User: The target is a DUF6292 domain-containing protein from Amycolatopsis.

Target sequence: MLTDPHSAAAKGLAQYLRLVARELGLDAAQGYYELDAPAGAYLDLQRRLAAFPTRNTALVWDEEHGWAVGVDSHSGLSLVVLSHLGERVLPPPEAVAAFVEAIFNGRWPGQARPSRLRRADAEDGLDAELAAYARVPVGHGRSEPVPA

Starting antibody Fv, numbered sequentially along each chain: VH: EVQLQESGPSLVKPSQTLSLTCSVTGDSITKSYWSWIRKFPGNKLEYMGYIDYDGDTNYHPSLKSRISITRDTSKNQHYLQLSSVTTEDTATYYCANLEDFYWGEGTLVTVSA VL: DIVLTQSPATLSVTPGDSVSLSCRASQSVRILLHWYQQKSHESPRLLIKYADERESGIPSRFSGSGSGTDFTLSINSVETEDFGMYFCQQALTLPTTFGGGTKLEIK

Structure prediction before any mutation:
Amino acid sequence: MLTDPHSAAAKGLAQYLRLVARELGLDAAQGYYELDAPAGAYLDLQRRLAAFPTRNTALVWDEEHGWAVGVDSHSGLSLVVLSHLGERVLPPPEAVAAFVEAIFNGRWPGQARPSRLRRADAEDGLDAELAAYARVPVGHGRSEPVPA
Amino acid sequence: EVQLQESGPSLVKPSQTLSLTCSVTGDSITKSYWSWIRKFPGNKLEYMGYIDYDGDTNYHPSLKSRISITRDTSKNQHYLQLSSVTTEDTATYYCANLEDFYWGEGTLVTVSA
Amino acid sequence: DIVLTQSPATLSVTPGDSVSLSCRASQSVRILLHWYQQKSHESPRLLIKYADERESGIPSRFSGSGSGTDFTLSINSVETEDFGMYFCQQALTLPTTFGGGTKLEIK
């Protein structure tokens, strides 16, 4: 249950996000997540796309739509989503990194519009999949993503 | 209110350099990136390039050997130079902020002997 | 370069008609497709940004739809001030590119 911050699933989400940040060479402490339904996460990619030279690029996740890459809107209060990974809400961390790197290499995998991959209250095994990530060892000196 | 105004000669001879100024009022040019776009006879629009808040430029590959975009932050202006012009460079030239969707009024430049 | 193909090239209508203008991209531009109106001797005016987001001050009779490669600008109940040129622009990759335009004219 992701709404319980002490559950194995919630701990697994934090660890999963740390592993994604590691695959990208990023410090997970610069990202954050929320456990309110739907659960979501945000990671600053610390890189910019040439077509958006004044906007930060971000990697975002939520439990209903999975991963997406976007840029900050110029109004500063929202994200313009450029591509949704799609397919799975919880792909392997290396698949997420490959998605991000393809975009920075000028390729645009994924979908233009979000797909609802699951509902936040679905009984579909996501909690168990996340709980398995809780058993992956935390590396020495690695930061945790910050709860919101 | 942000306003953009193009200025410069309306007639340029072949082989010369086309030079235009974009004057920006209502905001600082150091807060965004600023583009030049031209519209040819027949209504074809072509992006030419931009200059960003750090002064870095991006140019359309077909123009990169002939184009220069520069700025003067103290005058809040940016400039287009296009060298070695031909009659095919006859167009209405716009400066624009394509991030916030501000466009200048445009200025027709005719390249003719 | 991503080519944007607009159709039809010209659309002749009577005020009060409803119309749809098409923009097709040679490869996906996601939702980074903008629509402009340009009247004679004026600069382009933004109507729709990010495929379907109406710009502030644009009448509700204008709407946009689509994603990827196929985009539509719809005008419900055309008014006399709507006649002019309409362009799409893709903003996903450099160089940003524009469609060839659709002329909306009075029948």
């Amino acid at each position: 249950m992701l709404t319980d911050p002490h559950s194995a699933a919630a701990k697994g989400l934090a660890q999963y996000l740390r592993l994604v940040a590691r695959e990208l060479g990023l410090d997970a402490a610069q990202g954050y997540y929320e456990l309110d339904a739907p659960a979501g996460a945000y990671l600053d990619l610390q890189r910019r796309l040439a077509a958006f030279p004044t906007r930060n690029t971000a990697l975002v996740w939520d439990e209903e739509h999975g991963w997406a890459v976007g840029v900050d809107s110029h109004s500063g209060l929202s994200l313009v989503v450029l591509s949704h990974l799609g397919e799975r809400v919880l792909p392997p961390p290396e698949a997420v990194a490959a998605f991000v790197e393809a975009i920075f290499n000028g390729r645009w995998p994924g979908q233009a519009r979000p797909s609802r991959l699951r509902r936040a209250d679905a009984e579909d095994g996501l909690d168990a999949e996340l709980a398995a990530y809780a058993r992956v060892p935390v590396g020495h000196g690695r930061s945790e993503p910050v709860p919101a | 209110e942000v306003q953009l105004q193009e200025s410069g000669p309306s007639l340029v001879k072949p082989s010369q350099t086309l030079s235009l100024t974009c004057s920006v009022t209502g905001d600082s040019i150091t807060k965004s990136y600023w583009s030049w776009i031209r519209k040819f006879p027949g209504n074809k629009l072509e992006y030419m390039g931009y200059i960003d808040y750090d002064g870095d430029t991006n140019y359309h590959p077909s123009l990169k050997s002939r184009i220069s975009i520069t700025r003067d932050t103290s005058k809040n202006q940016h400039y287009l130079q296009l060298s070695s012009v031909t009659t095919e460079d006859t167009a209405t030239y716009y400066c624009a902020n394509l991030e916030d969707f501000y466009w200048g009024e445009g200025t027709l430049v005719t390249v003719s002997a | 370069d991503i080519v944007l193909t607009q159709s039809p090239a010209t659309l002749s209508v009577t005020p009060g008609d409803s119309v749809s203008l098409s923009c097709r991209a040679s490869q996906s531009v996601r939702i980074l497709l903008h629509w402009y109106q340009q009247k004679s001797h004026e600069s382009p005016r933004l109507l729709i940004k990010y495929a379907d987001e109406r710009e502030s001050g644009i009448p509700s009779r204008f709407s946009g739809s689509g994603s990827g490669t196929d985009f539509t600008l719809s005008i419900n109940s055309v008014e006399t001030e709507d006649f002019g040129m309409y362009f799409c622009q893709q903003a996903l990759t450099l160089p940003t590119t524009f469609g060839g335009g659709t002329k909306l004219e009075i029948k």

Model: All structures and binding effects discussed here come from computation, not measurement.

User: Is my colleague right that the VH Tyr50Ser variant binds more poorly than the starting design?

Model: Yes, predicted binding is far weaker. In CDR-H2, Tyr50 rests against target Pro53 and hydrogen-bonds to the backbone of target Ala50. Serine is probably too short to do either, though the variant yields no reliable structure to check.

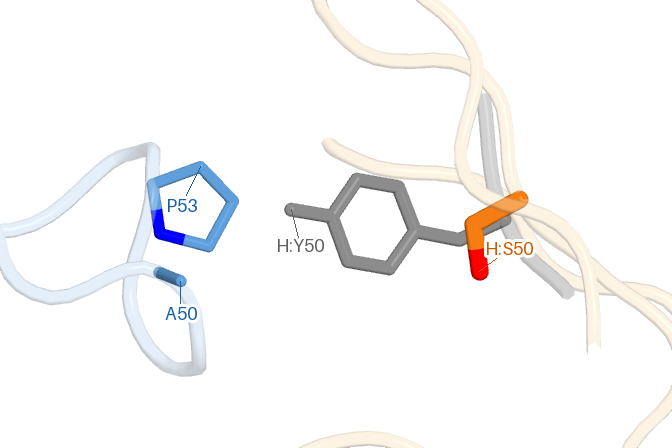
VH Tyr50Ser, with the old side chain gray, the new one orange, and target Ala50 and Pro53 blue. The close-ups each come from a single predicted structure, whose polar contacts are dashed; the text follows the consensus of the predictions, so the two can differ.

User: I'm deciding whether to order VH Glu99Ala. Does it bind better or worse?

Model: Worse; modelled binding drops sharply. This CDR-H3 glutamate forms a salt bridge with target Arg55 and hydrogen-bonds to target Thr54 and His74. Alanine's methyl group can do neither, a likely cause, although this variant cannot be placed with confidence.

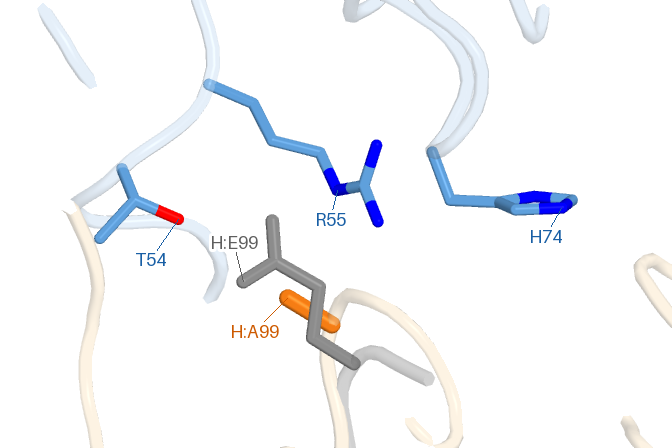
VH Glu99Ala beside target Thr54, Arg55 and His74.

User: Summarise the binding consequence of VH Asp52Phe.

Model: Enhanced binding is predicted. The CDR-H2 aspartate only grazes target Pro53, whereas phenylalanine lies against both Pro53 and Thr54. That added packing seems to outweigh a lost hydrogen bond between VH Tyr53 and target Arg48. This variant becomes the template, the best design so far, on which new swaps are made and judged.

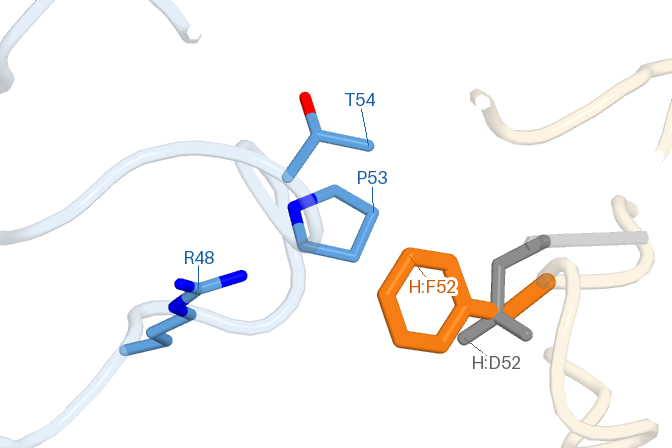
VH Asp52Phe with target Arg48, Pro53 and Thr54.

User: Is VH Glu99Ser likely to harm binding?

Model: Yes, it is predicted to be harmful. Serine hydrogen-bonds to target Arg55, but gives up glutamate's salt bridge to that residue and its contacts with target Thr54. Together with the alanine result, this suggests that charge and reach both matter, and Glu99 stays.

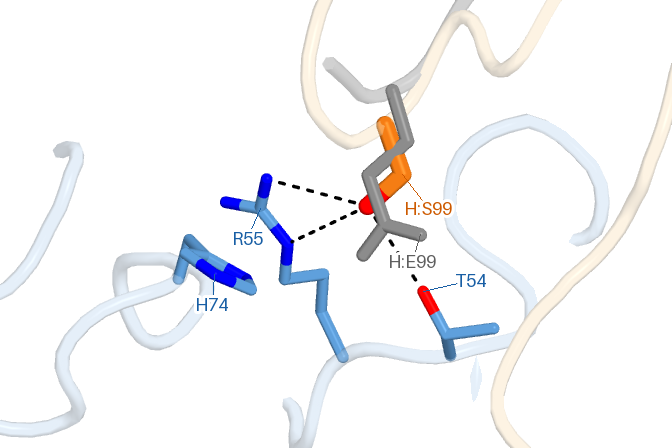
VH Glu99Ser near target Thr54, Arg55 and His74.

User: Which direction does affinity move with VL Leu32Val?

Model: Upward, by a large computed margin, making this the new template. In CDR-L1, leucine touches target Phe52 and Leu82, while valine meets only Phe52. VL Thr93 also loses contact with target Trp108. The shorter side chain may fit more comfortably, but the contacts alone don't explain the gain.

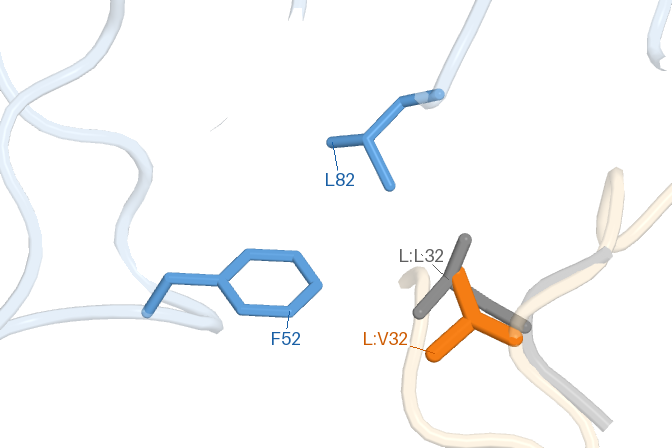
VL Leu32Val alongside target Phe52 and Leu82.

User: Is binding better after VH Tyr33Ser, or not?

Model: Not better; the prediction is about unchanged, so the template stands. The CDR-H1 ring sits against target Pro53, which serine hardly reaches. Meanwhile, VH Glu99 loses its salt bridge to target Arg55 but gains contact with target Phe52, Pro53 and the Thr54 backbone, perhaps compensating.

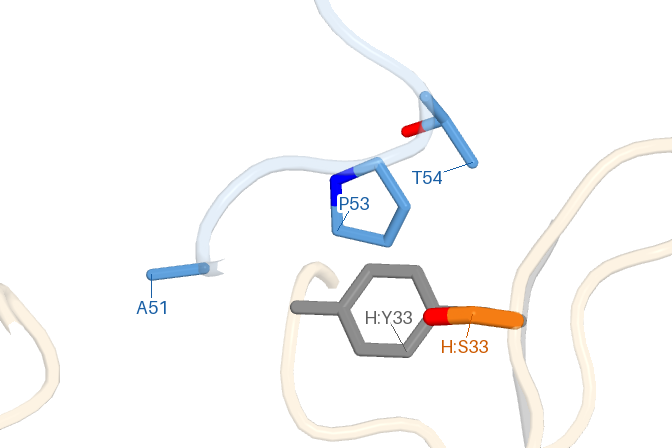
VH Tyr33Ser with target Ala51, Pro53 and Thr54.

User: My colleague thinks VL Asp52Glu binds more poorly than the template. Is that true?

Model: No, modelled binding is comparable. Either acid at this CDR-L2 position pairs with target Arg113, whose flexible side chain presumably accommodates the extra length. Aspartate is kept.

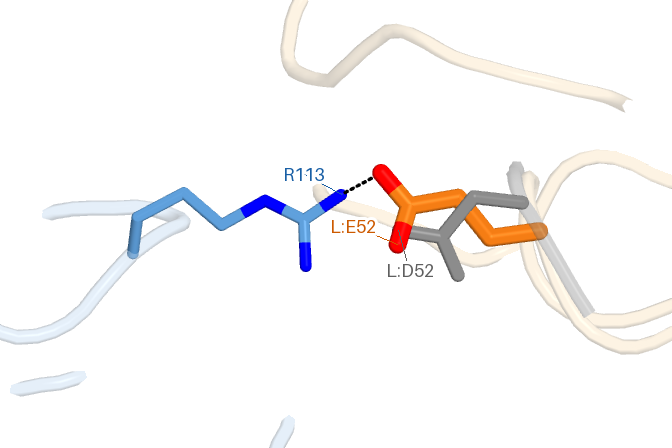
VL Asp52Glu and target Arg113.

User: Before I order VL Arg30Gln, does it bind better or worse than the template?

Model: Better; predicted binding improves, and the swap joins the template. The CDR-L1 arginine hydrogen-bonds to the target backbone at Trp108, Pro109 and Gly110. Glutamine bonds to the backbone of target Leu82 instead, keeping the hydrogen bond to Ser83 and the packing against Leu82, Trp108 and Ala112. A shorter, neutral amide may suit this strand better.

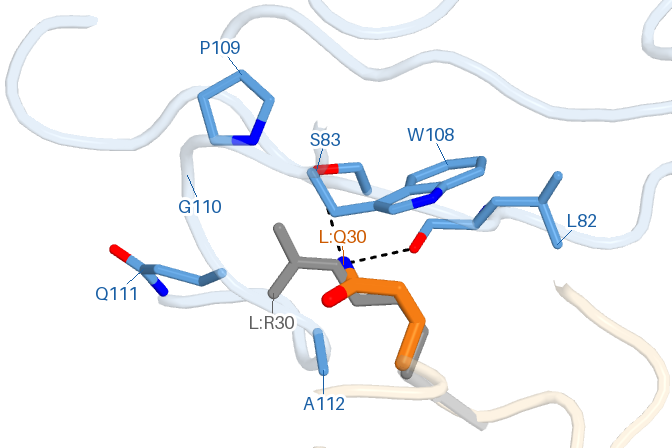
VL Arg30Gln with target Leu82, Ser83 and Trp108 through Ala112.

User: Sum up what VH Phe52His does to binding.

Model: Essentially unaltered binding is expected. Histidine stays against target Pro53 and adds a hydrogen bond to its backbone, but loses the packing with target Thr54. These changes may cancel, and phenylalanine remains.

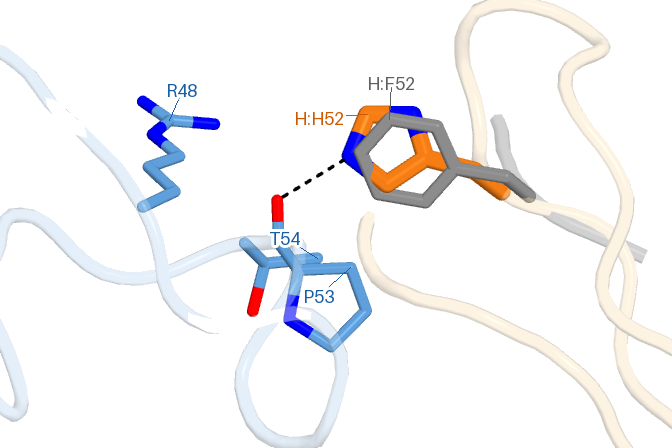
VH Phe52His near target Arg48, Pro53 and Thr54.

User: Is VH Phe52Tyr likely to be harmful?

Model: No, it is predicted to be neutral. Tyrosine covers target Pro53 and Thr54 as phenylalanine does, and its extra hydrogen bond to the Pro53 backbone brings no evident benefit. The ring itself seems to be what counts, and the template is unchanged.

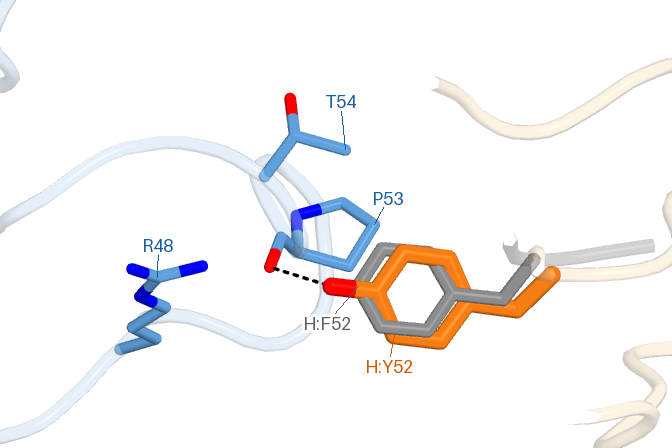
VH Phe52Tyr beside target Arg48, Pro53 and Thr54.

User: Which way does affinity go with VL Gln30Phe?

Model: Nowhere; computed affinity stays about level. Phenylalanine forfeits the hydrogen bonds to target Leu82 and Ser83 but spreads further over the target loop, reaching Gly110 and Gln111. Broader packing plausibly replaces the polar contacts. The template keeps glutamine.

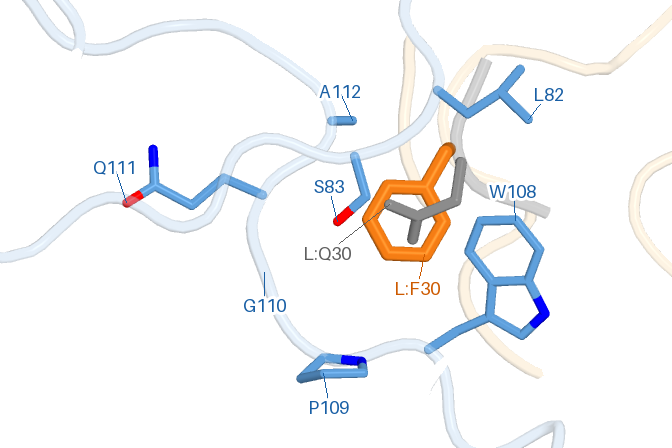
VL Gln30Phe alongside target Leu82, Ser83 and Trp108 through Ala112.

User: Is binding better after VH Tyr53His, or not?

Model: Not better; it is modelled as much the same, so the swap is not adopted. The CDR-H2 tyrosine leans on target Thr54, while histidine makes no lasting contact. Tyr53 therefore appears to contribute little in this template.

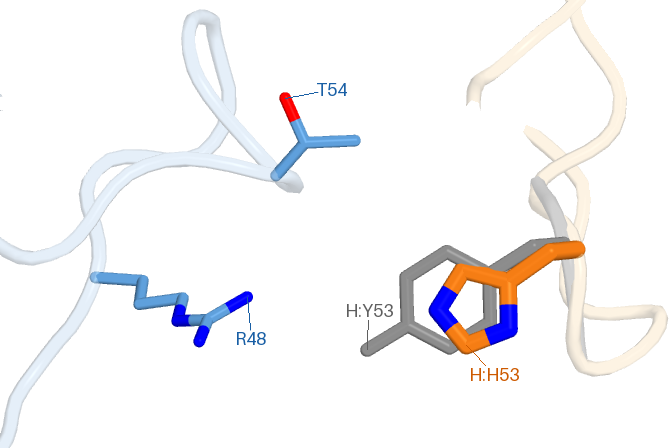
VH Tyr53His with target Arg48 and Thr54.

User: Does VL Gln30Tyr bind more poorly than the template, as my colleague suspects?

Model: Yes, predicted binding is far poorer, so glutamine stays. Tyrosine trades the hydrogen bonds to target Leu82 and Ser83 for bonds to the target backbone at Trp108 and Pro109. It covers the same residues as the tolerated phenylalanine, so ring size alone is an unlikely cause. The hydroxyl may be awkward to accommodate, but the contacts leave the drop unexplained.

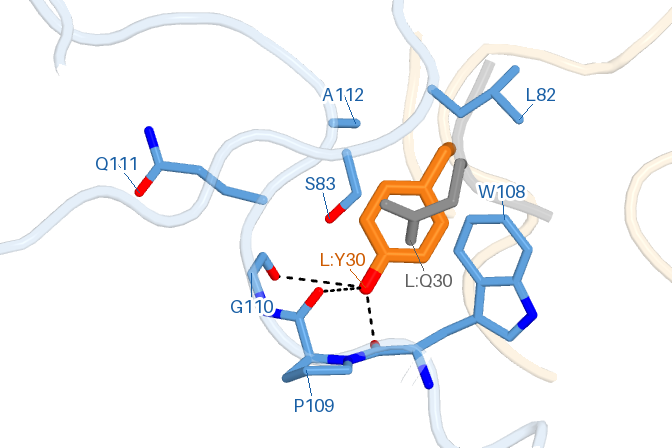
VL Gln30Tyr near target Leu82, Ser83 and Trp108 through Ala112.

User: I'm considering ordering VL Val32Leu. Is it better or worse than the template?

Model: Worse; expected binding falls, and valine is retained. Restoring leucine keeps the contact with target Phe52 and regains the one with target Leu82. Valine thus comes out ahead with either arginine or glutamine at VL position 30, suggesting that fit matters more here than touching extra residues.

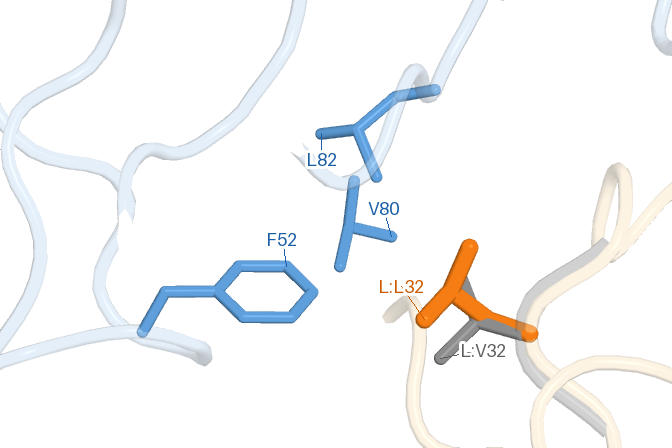
VL Val32Leu with target Phe52, Val80 and Leu82.

User: Which design is best overall?

Model: The template carrying VH Asp52Phe and VL Arg30Gln/Leu32Val. It is predicted to bind far better than the starting design, with a confidently modelled interface.

Final sequence: VH: EVQLQESGPSLVKPSQTLSLTCSVTGDSITKSYWSWIRKFPGNKLEYMGYIFYDGDTNYHPSLKSRISITRDTSKNQHYLQLSSVTTEDTATYYCANLEDFYWGEGTLVTVSA VL: DIVLTQSPATLSVTPGDSVSLSCRASQSVQIVLHWYQQKSHESPRLLIKYADERESGIPSRFSGSGSGTDFTLSINSVETEDFGMYFCQQALTLPTTFGGGTKLEIK

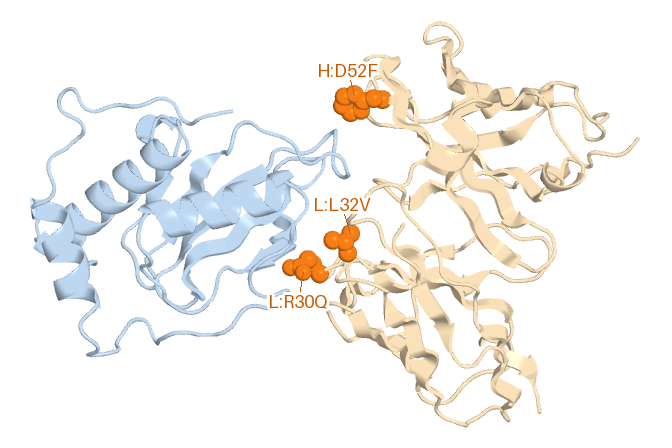
The whole final complex, with the target pale blue, the binder pale orange and side chains that differ from the start as orange spheres.

User: What does this target want from a binder?

Model: Around the target's Pro53 and Thr54 loop, the predictions favor rings: tyrosine at VH 50, and phenylalanine, tyrosine or histidine at VH 52. They also favor glutamate at VH 99, reaching target Thr54, Arg55 and His74. The tyrosines at VH 33 and 53 seem less important, each tolerating the swap tried.

In VL, they favor compact valine at 32 against target Phe52, and glutamine at 30 bonding to target Leu82 and Ser83, with phenylalanine a comparable alternative. Either acid serves at VL 52, opposite target Arg113.

They disfavor serine at VH 50, alanine or serine at VH 99, aspartate at VH 52, leucine at VL 32, and arginine or especially tyrosine at VL 30. Extra contacts alone do not assure stronger predicted binding.